Designing a small binder for a frog pentraxin

The target is a member of the pentraxin family from the frog genus Ranoidea, and the sequence used here may represent just one domain of it.

Target sequence: MELCVLMFLMVILASWAQEDLEGKVFIFPRERSSDHVILKPTITKPLQKVSICLNVYSDLSRTYSPFSLATTEKSPAFIFYSISLNLWSIAVNGILEYIKTDTDSLNWRHICVTWDSDTGVVQFWANGKLYPRKVLSKGSSINGITSIVLGQVHNNLGEIMTSSYSFFGEISDVHMWDVVLTPRDVQKVISGDRYGNVISWKSLVYEMIGEVLLQPKLQCKSGGSVSSVCIPCY

Starting binder, 77 residues: GLTYKQVRDLFVEFRLEGMTPEEIKEELLEEAEESDDDDDDDVVDFDGDNSEFDNVFDHLSFFFFDGGYDPEDYRRR

Structure prediction before any mutation:
């Protein structure tokens, strides 16, 4: 094998760069498309506890999912949907529950979703507020992660679907943990003082598919009040 | 009108009876018209373009048809 070919292959194999995306957002620019971002987690062991946090900004009126996770055992295995301005749903290993929330104005929303296999308890946090807890999928695990995607959903075969639930808008500050966050931890995530140990925005391993853009985060205030939700603001 | 839980639970029942998504949608709309729970905050809005019902129905249709999730798990709950 010629040296030039070997050097070229080494560059291709390094395409999964680990980057600090502080101050950046993913923009999903097409309303119905194949646009998505694939994420690579740091953990290969089964998860008995999970926490996912992210910022999302969209003017979609239809159902969408900002985050979908598939495993060898179930696809999708961990997913949450925005159904309407005051309704979300969460599914863990095929069991679905609804979370009714306050009606939200068009603004950035900070979302945290947690699940604990020992109790089955799901926590849903929106803009730092915990909504009534649900119980589902007690005693199961998130085992054999095969795919994590932003802006699309998985079907039952583990394939990333296109168009029906494709996201249109902006996503940032994606973090994932193998523990259940405390209320104090959620506040630290919102203020930018806590990072995921499975997925971290500060060291994200990702691939953009389609026409996804990576751009500076420009909006620093939320709803006419002084807020630290938009961090950093340069 | 029907609450979110009523819509989900009826969807599961109709799915287990072997109904198609189109048949389920018609039955849910009919059930919602027959119900007098219109003043409950948890009642699904069935009116207008891109109604809350359209979103809930599309989500349930994906979940229990395209997503391949087992409706029997809800019957046992």
């Amino acid at each position: 094998m010629e040296l030039c070919v070997l050097m070229f292959l080494m560059v291709i194999l390094a395409s999964w760069a680990q980057e600090d995306l502080e101050g950046k957002v993913f923009i999903f620019p097409r309303e119905r498309s194949s646009d998505h971002v694939i994420l690579k987690p740091t953990i290969t062991k089964p998860l008995q506890k999970v926490s996912i946090c992210l910022n999302v900004y969209s003017d979609l009126s239809r159902t969408y999912s900002p985050f979908s996770l598939a495993t060898t055992e179930k696809s999708p295995a961990f997913i949450f949907y925005s159904i309407s301005l005051n309704l979300w749903s969460i599914a863990v290993n095929g069991i679905l529950e609804y979370i009714k929330t306050d009606t939200d104005s068009l603004n950035w929303r900070h979302i945290c979703v947690t699940w604990d296999s020992d109790t089955g308890v799901v926590q849903f946090w929106a803009n730092g507020k915990l909504y009534p807890r649900k119980v589902l999928s007690k005693g199961s695990s998130i085992n054999g992660i095969t795919s994590i995607v932003l802006g699309q959903v998985h079907n039952n075969l583990g394939e990333i679907m296109t168009s029906s639930y494709s996201f249109f808008g902006e996503i940032s500050d994606v973090h994932m943990w193998d523990v259940v966050l405390t209320p104090r931890d959620v506040q630290k995530v919102i203020s930018g003082d806590r990072y995921g140990n499975v997925i971290s925005w500060k060291s994200l391993v990702y691939e953009m598919i389609g026409e996804v853009l990576l751009q500076p985060k420009l909006q620093c205030k939320s709803g006419g009040s002084v807020s630290s939700v938009c961090i950093p603001c340069y | 009108g029907l609450t979110y839980k009523q819509v989900r639970d009826l969807f599961v029942e109709f799915r287990l009876e072997g109904m198609t998504p189109e048949e389920i949608k018609e039955e849910l709309l009919e059930e919602a018209e027959e119900s007098d729970d219109d003043d409950d905050d948890d009642v699904v809005d069935f009116d207008g373009d891109n109604s809350e019902f359209d979103n809930v129905f599309d989500h349930l249709s994906f979940f229990f048809f395209d997503g391949g999730y087992d409706p029997e798990d809800y019957r046992r709950r």

The site on the target is a face of beta strands carrying Tyr81, Ile83, Leu87, Ile95, Leu96, Glu97, Tyr98 and Lys100, bordered by loops that include Pro76, Gly94, Val153, Met161 and Tyr165. The binder lays its third helix across this face, with His59 against the target's Tyr81, Ile83 and Leu96. Its first and fourth helices and nearby loops add contacts on the flanks.

All structures and outcomes here come from computation, and no affinity has been measured. Each step mutates the working design, the best binder so far, and is compared with it.

The first step changes the binder's Tyr69 to Trp, and the variant looks like a worse binder in the prediction. This loop tyrosine rests against the target's Pro76 and Gly94 and hydrogen bonds to the Pro76 backbone. Tryptophan spreads farther, reaching the target's Lys74, Ser75 and Asn93, but loses the bond. The added surface apparently does not make up for that, and the mutation is dropped.

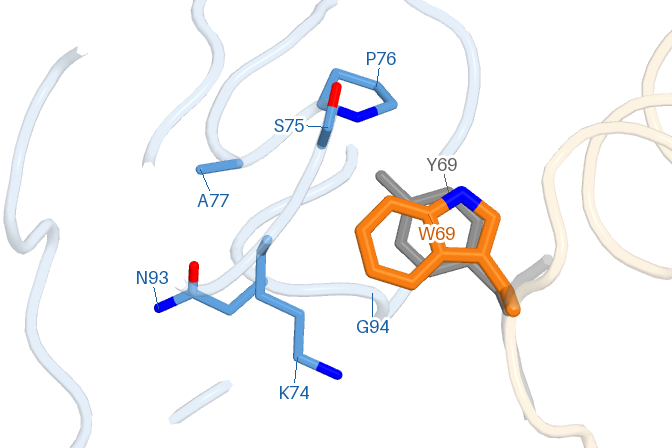
Tyr69 to Trp near target Lys74, Pro76 and Gly94, with the old side chain gray, the new one orange and the target's residues blue. In every panel, a dashed line is a polar contact in that particular model; the discussion ignores those that don't recur across predictions.

The next step combines Arg8 to Tyr with Tyr74 to Phe, and the complex is predicted to hold together far less tightly. In the first helix, Arg8 forms a salt bridge with the target's Glu97, whereas tyrosine only contacts Leu96. In the fourth helix, Tyr74 lies against the target's Ile95 and Leu96 and hydrogen bonds to the Leu96 backbone. Phenylalanine, lacking the hydroxyl, meets Gly94 instead. Either mutation could be responsible, and neither is kept.

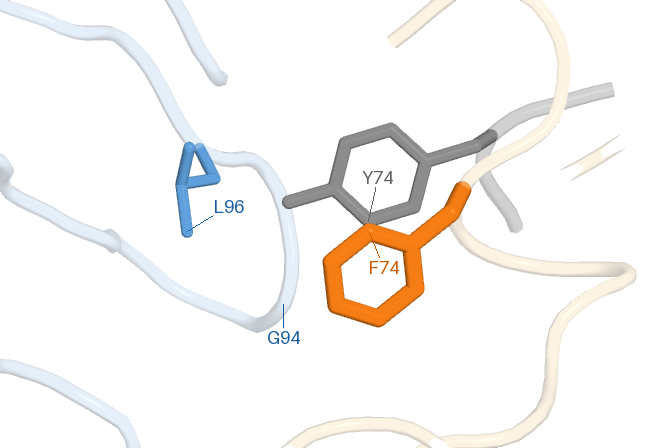
Tyr74 to Phe beside target Gly94 and Leu96, with the old binder laid onto the new pose.

Introducing Glu52 to Lys in the third helix leaves the predicted affinity about the same. Glutamate hydrogen bonds to the target's Ser84, while lysine lies along Ser84 and Leu87 and bonds to Asn86. These neighbors are uncharged, which may be why either charge serves. The working design keeps Glu52.

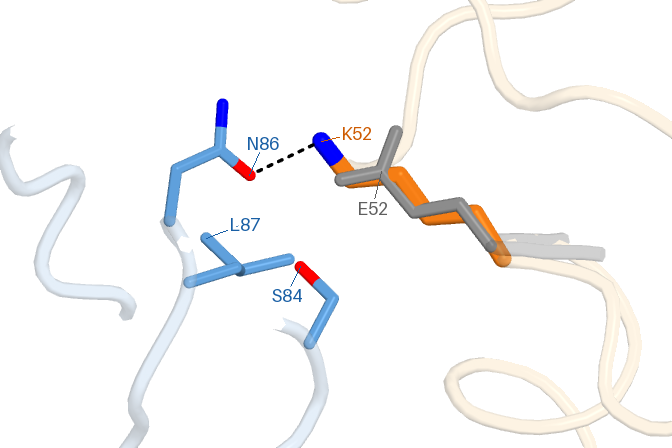
Glu52 to Lys with target Ser84, Asn86 and Leu87.

Arg8 to Ala is expected to leave binding essentially unchanged. Alanine gives up both the salt bridge to the target's Glu97 and the contact with Tyr98, although new hydrogen bonds to Tyr98 and Asn156 form elsewhere and may compensate. Losing the salt bridge is therefore unlikely, by itself, to explain the earlier double mutant. With nothing gained, Arg8 stays.

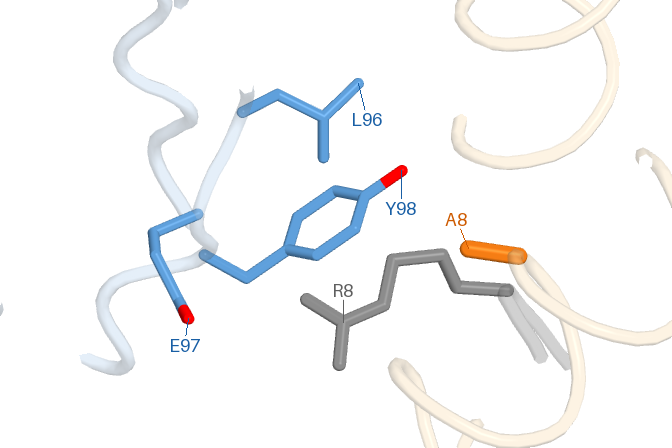
Arg8 to Ala near target Leu96, Glu97 and Tyr98.

The Asp58 to Pro variant looks like a far worse binder in the model. Asp58, in the third helix, hydrogen bonds through its backbone to the target's Tyr165. The variant cannot be placed reliably on the target, so its contacts are unknown. Proline lacks the amide hydrogen that a helix needs and plausibly distorts this central segment. It is discarded.

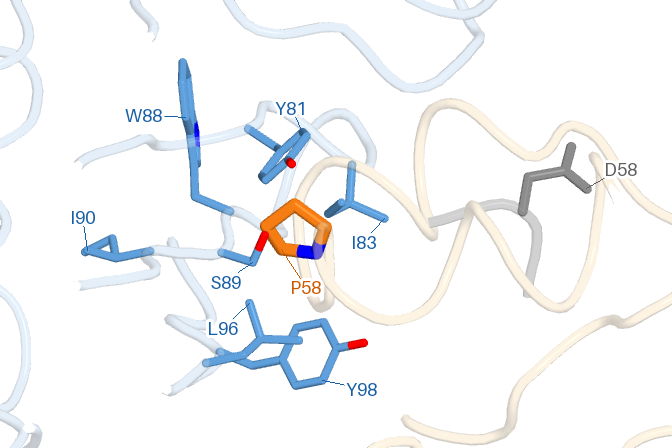
The Asp58 to Pro variant laid onto the earlier design's pose, with target Tyr81, Ile83, Leu96 and Tyr98.

With Gly67 to Thr, the modelled complex is about as tight as that of the working design. Glycine, at the end of the third helix, only grazes the target's Ser75 and Asn156. Threonine bonds to Asn156 backbone to backbone, an interaction that does not use its side chain. Gly67 is retained.

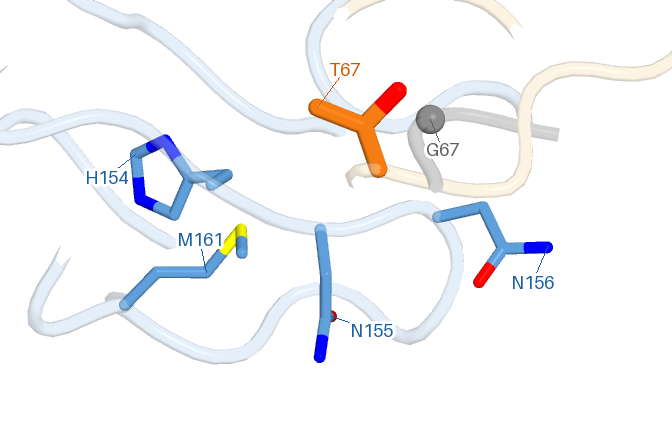
Gly67 to Thr beside target His154, Asn155 and Asn156.

Introducing Gly67 to His together with Tyr69 to Trp lowers the predicted affinity. Histidine reaches much that glycine cannot, touching the target's Pro76 and Val153 and hydrogen bonding with Tyr81, His154 and Asn156. Tryptophan again lacks the bond to the target's Pro76. Because Trp69 is unfavorable alone, it may account for the loss, and histidine's own effect remains open. Both are set aside.

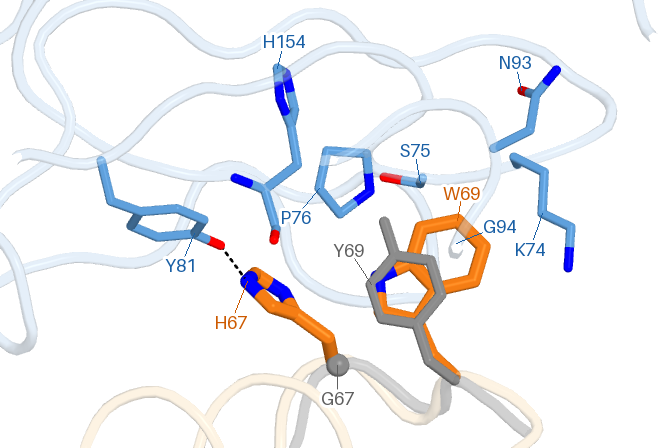
Gly67 to His and Tyr69 to Trp among target Lys74, Pro76, Tyr81 and His154.

Asp42 to Leu is expected to weaken binding. Asp42 belongs to an acidic loop and forms a salt bridge with the target's Lys100, while leucine finds no lasting partner. The binder's Asp41 takes over the bridge, so the contacts explain the loss only partly. A hydrophobic residue may simply suit this charged neighborhood poorly, and Asp42 stays.

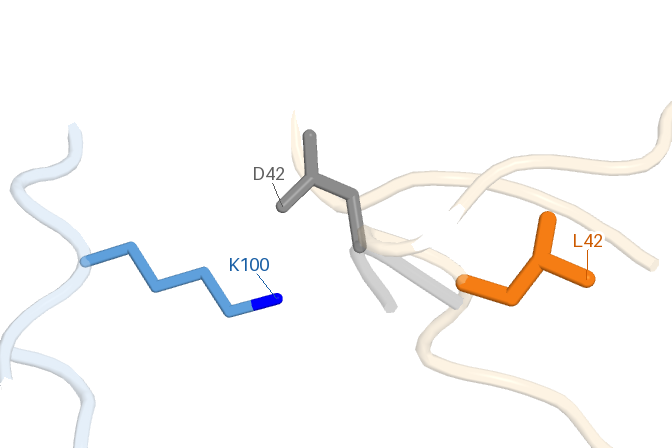
Asp42 to Leu near target Lys100.

The Phe63 to Asn variant looks like a better binder in the prediction. From the third helix, phenylalanine covers the target's Ala91, Gly94 and Leu96, whereas the smaller asparagine hydrogen bonds to Tyr81. The surroundings adjust as well. The binder's Gly68 bonds to the target's Lys74 and Ser75, and Arg8 reaches Leu96, although Tyr69 loses its bond to Pro76. Removing the ring may let these neighbors settle more comfortably. Asn63 enters the working design.

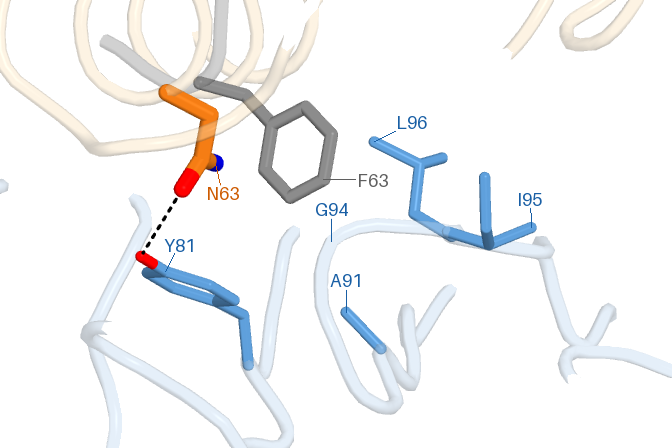
Phe63 to Asn with target Tyr81, Ala91, Gly94 and Leu96.

With Asp66 to Glu, the complex is computed to be about as tight as before. Both residues, late in the third helix, make the same backbone-to-backbone hydrogen bond with the target's Asn156. Lengthening the side chain preserves the charge and adds no contact, so Asp66 remains.

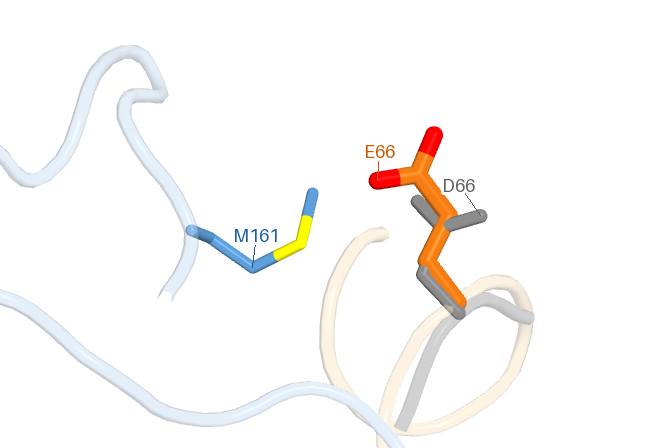
Asp66 to Glu near target Met161.

Introducing Asp58 to Leu along with Tyr74 to Pro sharply lowers the predicted affinity. Leucine leans on the target's Tyr165 but loses the backbone hydrogen bond to it. Tyr74, which now bonds to the backbone of the target's Gly94 and Leu96 and touches Ile95, gives way to a proline that falls out of contact and may disturb the fourth helix. The two effects cannot be separated, and neither mutation is kept.

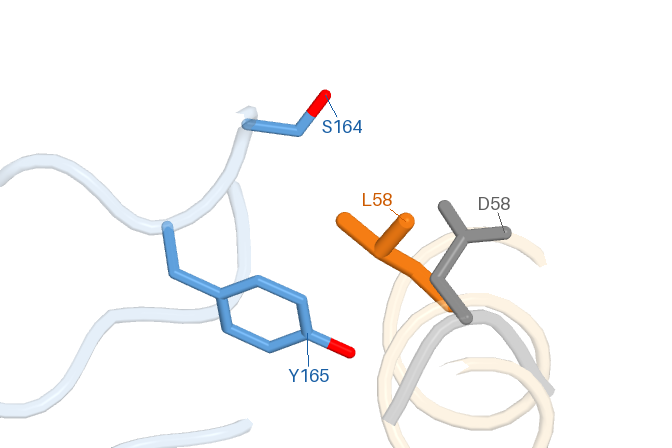
Asp58 to Leu beside target Ser164 and Tyr165.

Tyr69 to Asp combined with Tyr74 to Phe is expected to weaken binding. Tyr69 now covers the target's Pro76, Ala91 and Gly94, a largely nonpolar patch, and the short, charged aspartate reaches only Gly94. Phe74 loses the hydrogen bonds to the target's backbone and merely skims Ile95 and Leu96. Either loss could matter, and both tyrosines stay.

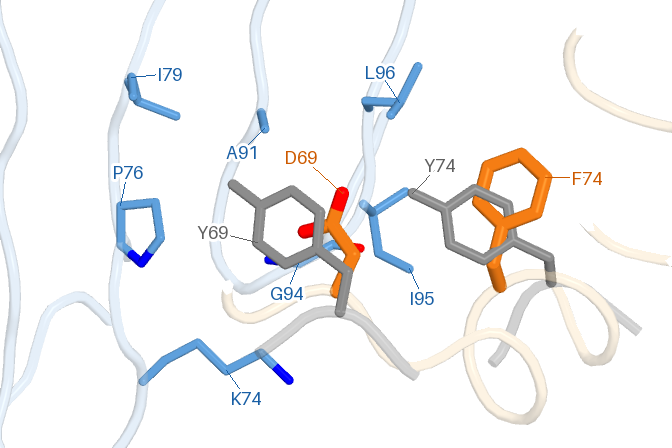
Tyr69 to Asp and Tyr74 to Phe near target Pro76, Ala91, Gly94, Ile95 and Leu96.

The Phe62 to Leu variant looks neither better nor worse than the working design in the model. Phenylalanine, in the third helix, sits against the target's Val153 and Tyr165. Leucine keeps these contacts and also meets Tyr81 and Met161, suggesting that the spot accepts a hydrophobic side chain with or without a ring. Phe62 is retained.

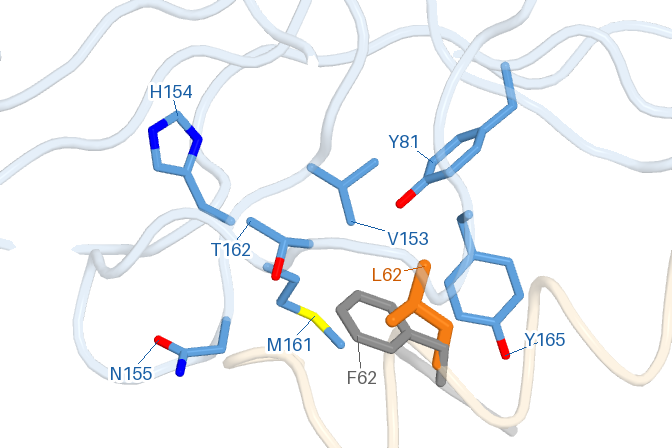
Phe62 to Leu among target Tyr81, Val153, Met161 and Tyr165.

With Leu60 to Trp, the complex is predicted to be less tight. Leucine, also in the third helix, lightly brushes the target's Leu96 and Tyr98. Tryptophan presses against both and hydrogen bonds to Tyr98, but the binder's Arg8 loses hold of Leu96 and His59 loses a backbone bond to the target's Tyr165. The large ring seems to gain its contacts at its neighbors' expense, so Leu60 stays.

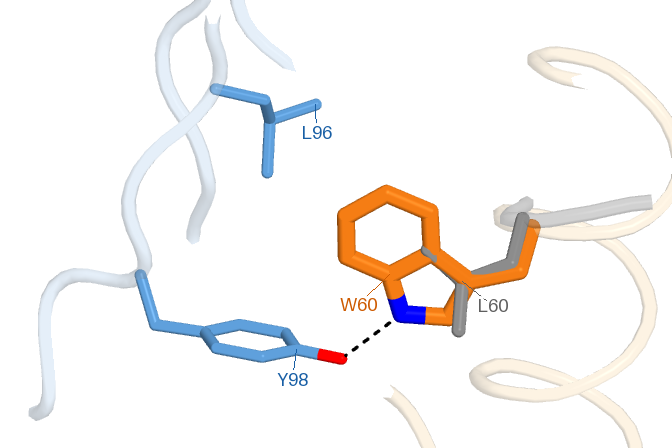
Leu60 to Trp against target Leu96 and Tyr98.

Introducing Asn55 to Lys raises the predicted affinity. Asparagine, early in the third helix, hydrogen bonds with the target's Ser61, Thr63 and Ile83, while lysine makes only glancing contact there. These local changes do not explain the gain. Farther along, the binder's Val56 and His59 engage the target's Tyr98, so the helix may be free to seat itself differently. Lys55 joins Asn63 in the working design.

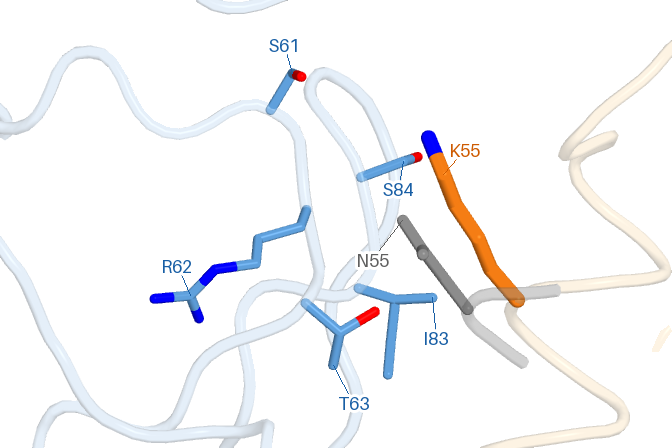
Asn55 to Lys near target Ser61, Thr63, Ile83 and Ser84.

Leu60 to Ala together with Asn63 to Glu is expected to weaken binding greatly. Leu60 now rests firmly on the target's Leu96 and Tyr98, and alanine is too short to reach them. The binder's His59 also lets go of Tyr98. Glu63 hydrogen bonds to the target's Tyr81, which Asn63 by now only brushes, but it brings a charge into mostly nonpolar surroundings. Lost packing and a partly buried charge are both plausible causes, and the pair is dropped.

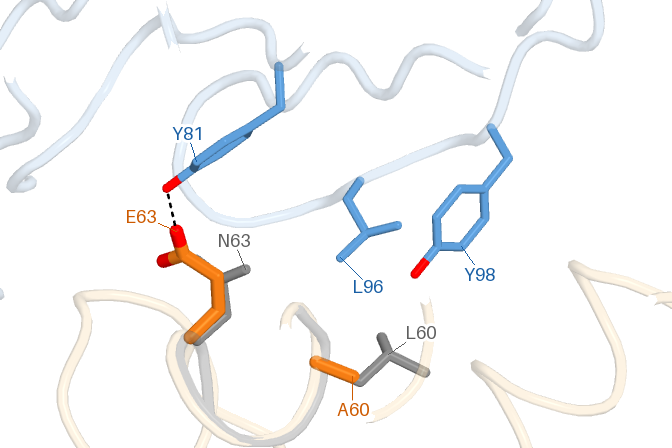
Leu60 to Ala and Asn63 to Glu with target Tyr81, Leu96 and Tyr98.

The Lys55 to Phe variant looks like a worse binder in the prediction. Phenylalanine replaces lysine's light contacts with a firmer one to the target's Ser84, while the binder's Tyr4 loses a hydrogen bond to the target's Lys100. This largely polar edge may suit a flexible, charged side chain better than a rigid ring. Lys55 stays.

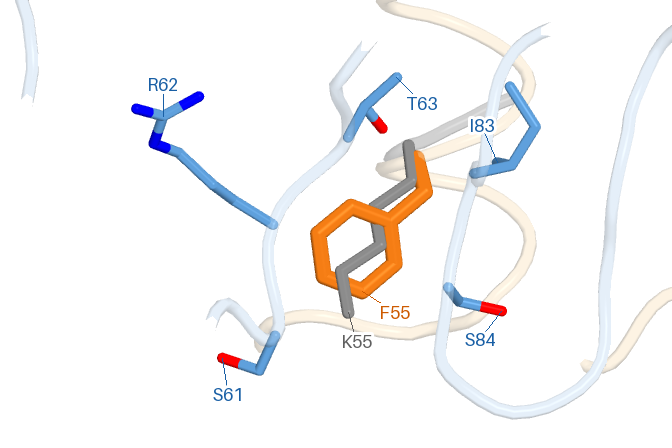
Lys55 to Phe near target Ser61, Arg62, Thr63 and Ser84.

With Gly67 to Leu and Arg77 to Gln, the modelled complex is tighter than that of the working design. Where glycine hardly reaches the target's Asn156, leucine lies against Pro76 and Asn155, and the binder's Tyr69 gives up its own contact with Pro76. At the binder's C terminus, glutamine keeps arginine's contact with the target's Ile95 and adds a hydrogen bond to the Ser137 backbone. Both the packing and the bond could help, but neither mutation is tested alone. Both are carried forward.

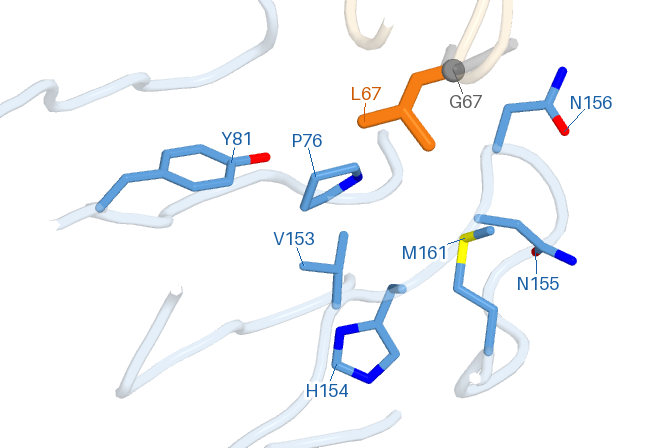
Gly67 to Leu among target Pro76, Val153, Asn155 and Asn156.

The best design overall thus carries Asn55 to Lys, Phe63 to Asn, Gly67 to Leu and Arg77 to Gln. It is predicted to bind far better than the starting binder, and its interface is modelled with confidence.

Final binder: GLTYKQVRDLFVEFRLEGMTPEEIKEELLEEAEESDDDDDDDVVDFDGDNSEFDKVFDHLSFNFFDLGYDPEDYRRQ

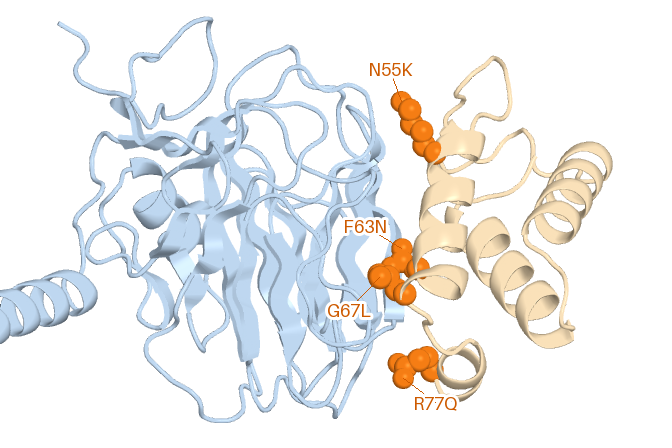
The whole final complex, with the target pale blue, the binder pale orange and the side chains that differ from the start as orange spheres.

Against this target, the predictions favor an unbroken third helix laid across the strands. The binder's His59, never mutated here, sits among the target's Tyr81, Ile83 and Tyr98 and hydrogen bonds to Ser89 and Tyr98. Around it, the favored residues are leucine at 60 against the target's Leu96 and Tyr98, phenylalanine or leucine at 62 against Val153, Met161 and Tyr165, and the smaller, neutral asparagine at 63. Lysine is preferred at 55, and leucine at 67 is favored jointly with glutamine at 77.

On the flanks, the predictions favor tyrosines at binder positions 69 and 74, the first covering the target's Ala91, Gly94 and Leu96 and the second bonding to the backbone of Gly94 and Leu96, although position 74 is only ever changed alongside another. Tyr4 and the acidic loop attend to the target's Lys100, while positions 8, 52 and 66 tolerate the single substitutions tried. The predictions argue against proline at 58, leucine at 42, tryptophan at 60 or 69, phenylalanine at 55, and alanine at 60 paired with glutamate at 63. A side chain that makes more contacts is not necessarily favored, since its effect on its neighbors appears to matter too.